# Nanobody design against a Hyphomicrobiales thioesterase

The target is a thioesterase from Hyphomicrobiales, possibly one domain of a larger protein. The site covers a helix face and neighboring strands and loops, mixing hydrophobic and charged side chains.

Target sequence: MAETGRIDISEVQVAYRDIDMHGFLHSHAYLAYAEAALLQFWRHRPRVEDEPLFVVRKVECGYHRGLKLDEIARLTVRIDKIGGRSVGFNVLIEVEKELAADVEMTWMAADPESREPAPLPEEIRDWLYQFLP

Starting nanobody: QVQLVESGGGSAQPGGSLRLSCAVSGSTINDLTVGWFRQAPGKQRELVARIMVEVGLINYADSVKGRFTISRDNGWNTVYLQSNSLKPEDSAVYYCNVEPAWTTFGGGYQYWGQGTQVTVSS

The predicted pose of the binder on its target:
């Protein structure tokens, strides 16, 4: 594997169940695709003892192009920033190299019992650095 | 209880093809993420391809992209790996893996097949 600059790429073909009454991908489906891609990325994290909860703090989606049935979307998971207690992701959704949407998602690490913000585990921070631009 | 039955392994010549199957019982594949992993002697098990079935979101390892295609058939509750343009480097035991679609739990929610051997002559 390359050092920094690792890229995580997923793909999804737009399915009939995700299409609105006008033949375009439902706006909430972009978020579902992005969250699915982010989960698949997250499956590769180092497993640590006493891992905190990772809860969504903020989601922001920029829509640039509708997606139609059977189009293949390419999803790229990027790390925007790594904080002491948070991770900022940006999931790019492209069709044929054209940007269709960008989904910014911020996760906050929290203690499972107290629900207060908790430190991002060092092993996970180290792993995430591999994916910075 | 989730059960997996892998099939389709065997011998191939370079440039040949094999189609691996992972038939699942005990849960609908729509609730699952299903993956194909492989392990060659002396190497760590590596992801080959994975599909989050309901969403249809797919990942491929760089080494197989463009040559391998993962797909599903909900009617037969089965996930396939169509392995084309096979190379000697693809020789390995291939394992099917399932886990719940929306969780990253280890252990109690992961199921692995027994593996099927793919051998590509050199």
């Amino acid at each position: 594997m390359a050092e920094t600059g690792r890229i995580d790429i997923s793909e999804v073909q737009v399915a009939y169940r995700d299409i609105d009454m006008h033949g375009f991908l439902h706006s909430h489906a972009y978020l579902a695709y992005a969250e699915a891609a982010l989960l698949q990325f997250w499956r590769h994290r180092p497993r640590v003892e006493d891992e905190p909860l990772f809860v969504v703090r903020k989601v922001e989606c920029g829509y640039h192009r509708g997606l139609k049935l059977d189009e293949i979307a390419r999803l790229t998971v990027r790390i925007d920033k790594i904080g002491g207690r948070s991770v900022g992701f940006n999931v790019l959704i492209e069709v044929e190299k054209e940007l269709a949407a960008d989904v910014e998602m911020t996760w906050m690490a929290a203690d499972p019992e107290s629900r207060e913000p908790a430190p991002l585990p060092e092993e996970i921070r180290d792993w995430l650095y591999q994916f910075l631009p | 209880q989730v059960q997996l039955v892998e099939s389709g392994g065997g011998s191939a010549q370079p440039g040949g093809s094999l189609r691996l199957s992972c038939a699942v019982s005990g849960s609908t594949i729509n609730d699952l993420t299903v993956g194909w992993f492989r392990q060659a002697p002396g190497k760590q098990r590596e992801l080959v391809a994975r599909i989050m079935v309901e969403v249809g979101l797919i990942n491929y390892a760089d080494s197989v992209k463009g040559r391998f295609t993962i797909s599903r058939d909900n009617g037969w509750n089965t996930v396939y790996l169509q392995s084309n343009s096979l190379k000697p480097e693809d020789s390995a035991v291939y394992y099917c893996n399932v886990e719940p679609a929306w969780t990253t739990f280890g252990g109690g929610y992961q199921y692995w097949g027994q593996g099927t051997q793919v051998t590509v002559s050199s």

All structures are computed, and each effect on binding is estimated from them rather than measured. Numbering is sequential along each chain, with no antibody scheme. Each round modifies the current lead, initially the starting nanobody.

## Round 1: L57A and P100L

Leu57 in CDR2 rests against target Ser10, Ala36, Ala37 and Gln40, while the backbone of Pro100 in CDR3 hydrogen-bonds to target Arg43. The pair is predicted to be severely damaging. No reliable complex emerges; losing leucine's bulk is a plausible cause, but the two effects cannot be separated.

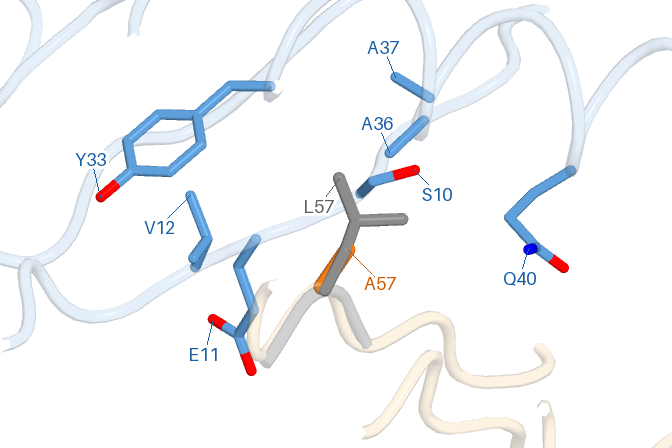
L57A overlaid on the earlier pose, with the old side chain gray, the new one orange and target residues, including Ala36 and Ala37, blue. The close-ups each come from a single predicted structure, whose polar contacts are dashed; the text counts only contacts that most of the models share.

## Round 2: N59D

Asn59 in CDR2 hydrogen-bonds to target Ser10 and the Ile9 backbone. Computed binding goes down with aspartate. It still touches Ser10 but loses both bonds and sits near target Asp8, suggesting a cost from removing the amide donor and adding repulsion.

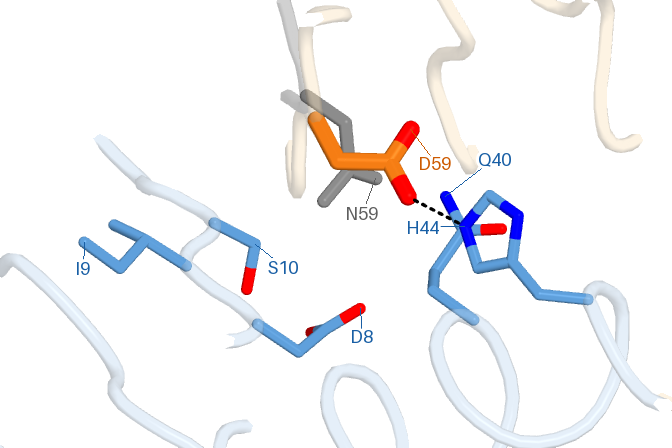
N59D beside target Asp8, Ile9 and Ser10.

## Round 3: G56M

Gly56 in CDR2 only grazes target Glu11, Val12 and Gln13. Methionine is predicted to weaken binding greatly. Its contacts are equally faint and do not explain the loss; the loop may need a backbone shape that favors glycine.

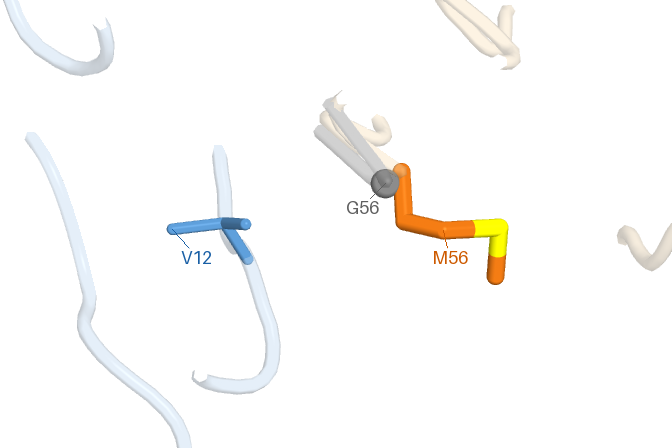
G56M near target Val12.

## Round 4: N59T

Threonine replaces binder Asn59, the hydrogen-bond partner of target Ile9 and Ser10. The substitution is predicted to be tolerated, with binding about unchanged, and is not carried forward. Thr59 merely brushes the target, so aspartate's penalty probably owes more to charge than to lost bonds.

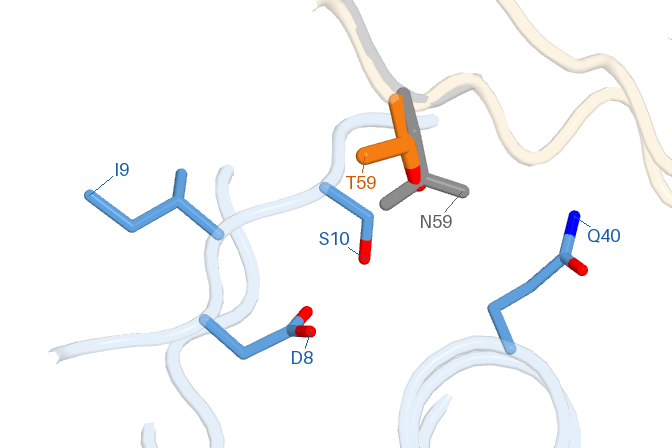
N59T with target Ile9, Ser10 and Gln40.

## Round 5: M52I and G56L

In CDR2, Met52 lies against target Ala36, and Gly56 skims the strand around target Val12. The variant is predicted to bind much worse. Its placement is uncertain. Losing glycine could suffice, as round 3 suggests, leaving isoleucine's effect unknown.

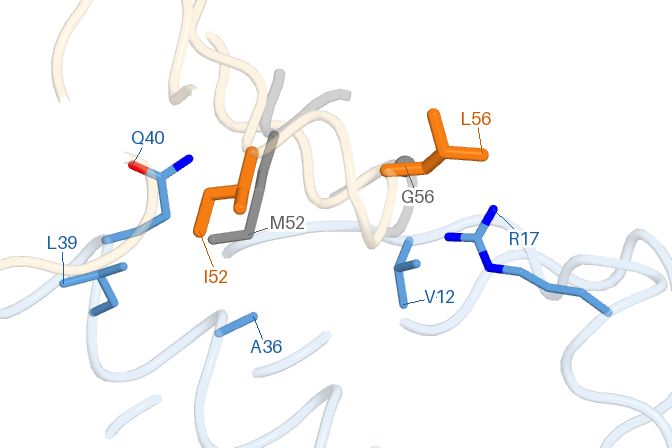
M52I and G56L with target Val12, Ala36 and Leu39.

## Round 6: I58K and G106R

Ile58 in CDR2 pairs backbone to backbone with target Glu11; Gly106 in CDR3 has no persistent contact. Together the substitutions are predicted to improve binding, and both enter the current lead.

Lys58 keeps the backbone bond, while Arg106 leans on target Glu51 and hydrogen-bonds to its backbone. Binder Asp62 also gains a salt bridge to target Arg6. Arginine's reach may help, though neither substitution is tested alone.

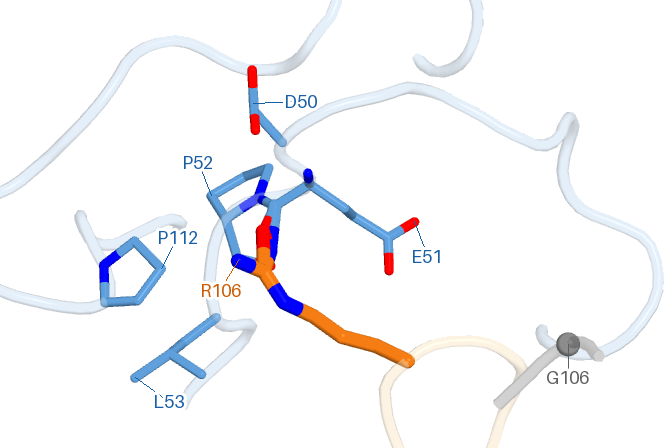
G106R near target Glu51, with the old binder overlaid on the new pose.

## Round 7: L57A and P100G

Binder Leu57 contacts target Ser10, Ala36 and Ala37, and the Pro100 backbone bonds to target Arg43. Computed binding falls sharply, with no dependable pose. The substitution shared with round 1 points to leucine's packing, but both variants also remove a proline that may stiffen CDR3.

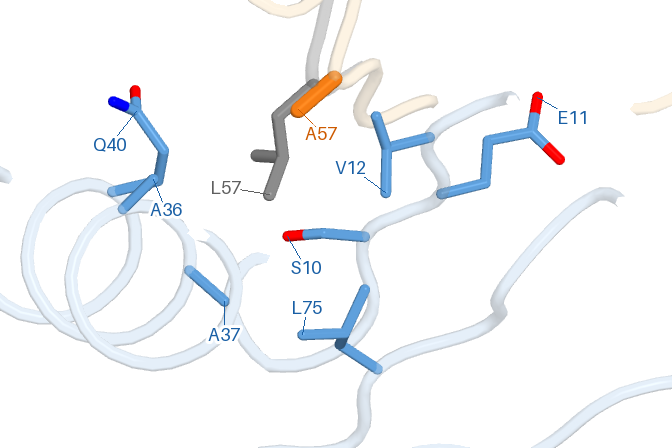
L57A overlaid on the earlier pose, beside target Ser10, Ala36 and Ala37.

## Round 8: K58D, E99I and T104N

Binder Lys58 bonds to the target's Glu11 backbone. In CDR3, Glu99 forms a salt bridge with target Arg43, and Thr104 touches target Leu39 and bonds to Arg45. The combination is predicted to impair binding severely. The complex cannot be modelled confidently; isoleucine's inability to form the salt bridge is one possible cause among several.

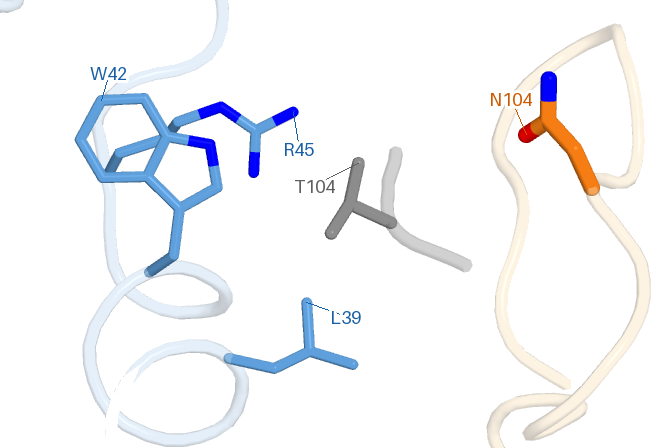
T104N overlaid on the earlier pose, near target Leu39, Trp42 and Arg45.

## Round 9: G56S and L57Y

Binder Gly56 lightly touches target Glu11 and Val12, while Leu57 sits against target Ser10, Ala36 and Ala37. This pair is predicted to bind far worse. Without a trustworthy pose, the cause is unsettled: tyrosine may be too large, or serine may disturb the loop.

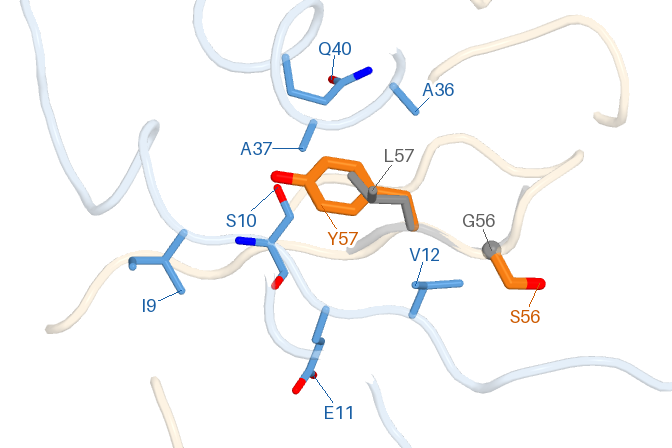
G56S and L57Y overlaid on the earlier pose, with target Val12, Ala36 and Ala37.

## Round 10: G56L and T103A

Binder Gly56 borders target Glu11 and Val12, and the backbone of Thr103 in CDR3 bonds to target Arg43. Computed binding drops steeply. Leu56 adds no real contact, Ala103 loses the bond, and binder Arg50 and Thr104 lose theirs to target His44 and Arg45. Glycine's removal is again a likely contributor.

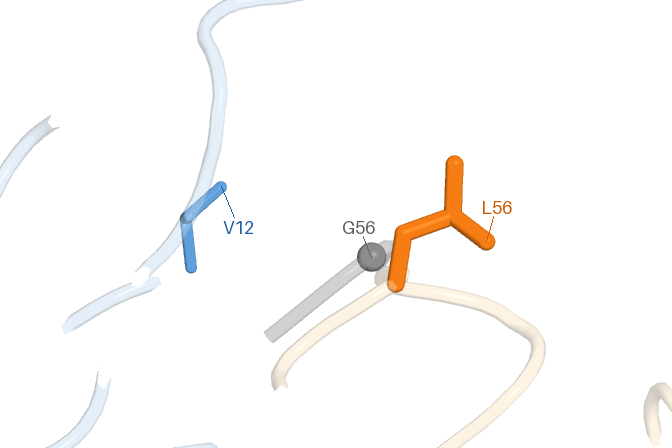
G56L beside target Val12.

## Round 11: T104R

Binder Thr104 contacts target Leu39 and hydrogen-bonds to Arg45. Arginine is predicted to strengthen binding and joins the current lead.

Arg104 forms a salt bridge with target Glu35, lies along Leu39, Phe54 and Trp107, and bonds to the Phe54 backbone. Its own backbone bonds to target Trp42 and Arg45. A long chain with a charged tip seems to suit this hydrophobic patch beside an acid, outweighing the loss of the binder's Asp62 salt bridge and Arg106 contacts with target Glu51.

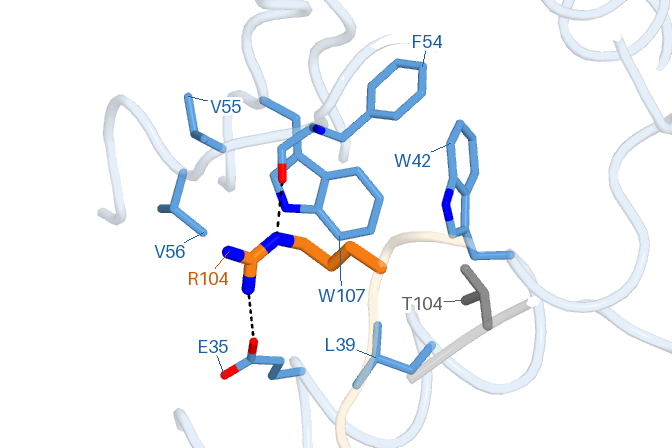
T104R among target Glu35, Leu39, Phe54 and Trp107, with the old binder overlaid on the new pose.

## Round 12: K58L, T103F and F105L

Binder Lys58 pairs with the target's Glu11 backbone, Thr103 grazes target Leu39, and Phe105 rests on target Leu53. The trio is predicted to be highly damaging. Leu58 and Leu105 keep their predecessors' contacts and Phe103 reaches target Trp42, but CDR2 loses packing against target Leu39, Gln40 and Leu75. The fit may shift, though no single substitution can be blamed.

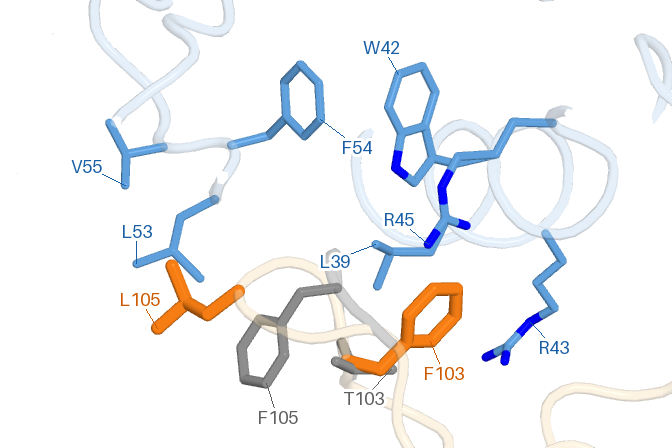
T103F and F105L with target Leu39, Trp42 and Leu53.

## Round 13: R50T

Arg50 in CDR2 bonds to target His44 and presses against Gln40 and the like-charged Arg43. With threonine, computed binding goes down. Thr50 bonds to target Gln40, and binder Asn97 gains a bond to Arg43 as binder Thr33 and Pro100 lose theirs. In this background, relieving repulsion apparently does not repay the lost contacts.

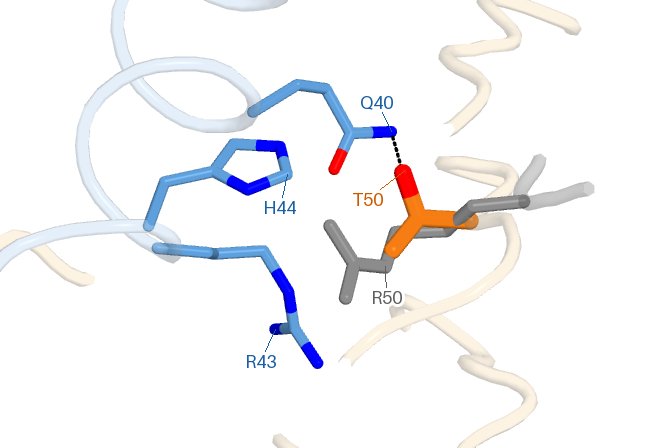
R50T facing target Gln40, Arg43 and His44.

## Round 14: R104S

Binder Arg104 engages target Glu35, Leu39, Phe54 and Trp107. Serine is predicted to weaken binding. It makes only a hydrogen bond to target Arg45, supporting the inference that length and charge give arginine its advantage over small hydroxyl side chains.

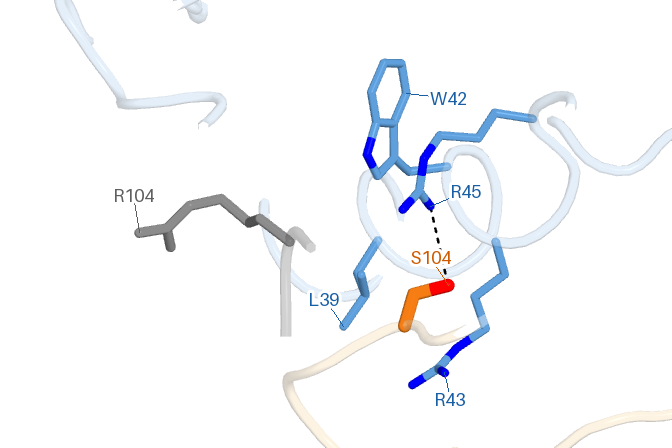
R104S near target Leu39 and Arg45, with the old binder overlaid on the new pose.

## Round 15: I29L, R50T and I51S

Ile29 in CDR1 has no lasting target contact, Arg50 meets target Gln40, Arg43 and His44, and Ile51 in CDR2 scarcely reaches Gln40. The combination is predicted to be advantageous, and all three enter the current lead.

Thr50 now bonds to both Gln40 and Arg43, and framework Leu47 settles against Arg43 and His44. Because R50T alone is unfavorable, Leu29, Ser51 or both make the difference. Neither adds a contact, so they may act by repositioning the loops.

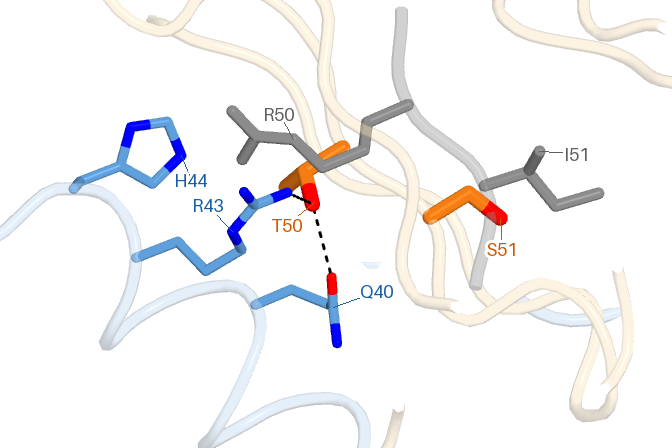
R50T and I51S with target Gln40, Arg43 and His44.

## Round 16: T33A

Thr33 in CDR1 lies against target Arg43. The alanine variant is predicted to bind worse. That contact survives, but binder Leu57, Trp102 and Arg106 each lose one elsewhere, suggesting that threonine helps seat the wider interface.

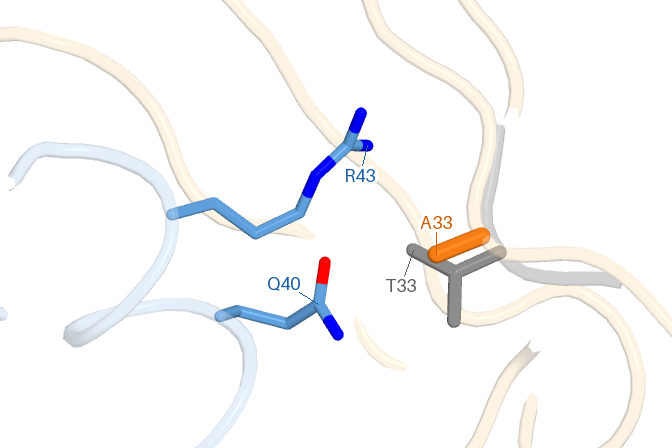
T33A beside target Gln40 and Arg43.

## The resulting design

The best design comes from round 15 and carries I29L, R50T, I51S, I58K, T104R and G106R. It is predicted to bind far better than the start, with a confidently modelled interface.

Final sequence: QVQLVESGGGSAQPGGSLRLSCAVSGSTLNDLTVGWFRQAPGKQRELVATSMVEVGLKNYADSVKGRFTISRDNGWNTVYLQSNSLKPEDSAVYYCNVEPAWTRFRGGYQYWGQGTQVTVSS

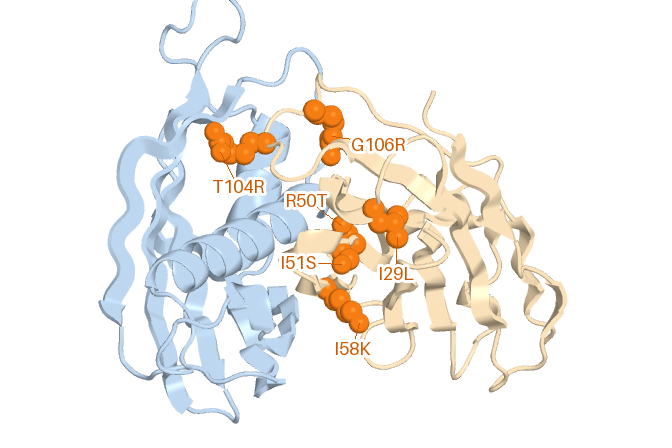
The final complex, with the target pale blue, the binder pale orange and side chains that differ from the start as orange spheres.

## What this target wants from a binder

The predictions favor hydrophobic cover for the helix around target Ala36 and Leu39, supplied by binder Met52, Val55, Leu57 and Trp102. Alongside it, binder position 58 pairs with the target's Glu11 backbone, and Phe105 covers target Leu53 and Pro112. The clearest single gain is arginine at 104, reaching target Glu35 across a nonpolar surface.

Around target Arg43, the models favor acidic Glu99, nonpolar Leu47 and threonines at binder positions 33 and 50, with Thr50 favored only alongside I29L and I51S. Lys58 and Arg106 are likewise supported only as a pair.

The predictions also favor keeping glycine at binder position 56 and a neutral polar residue at 59, while avoiding negative charge near target Asp8 and short side chains at 104. Shrinking or enlarging Leu57 looks risky too, although that evidence comes entirely from combined substitutions.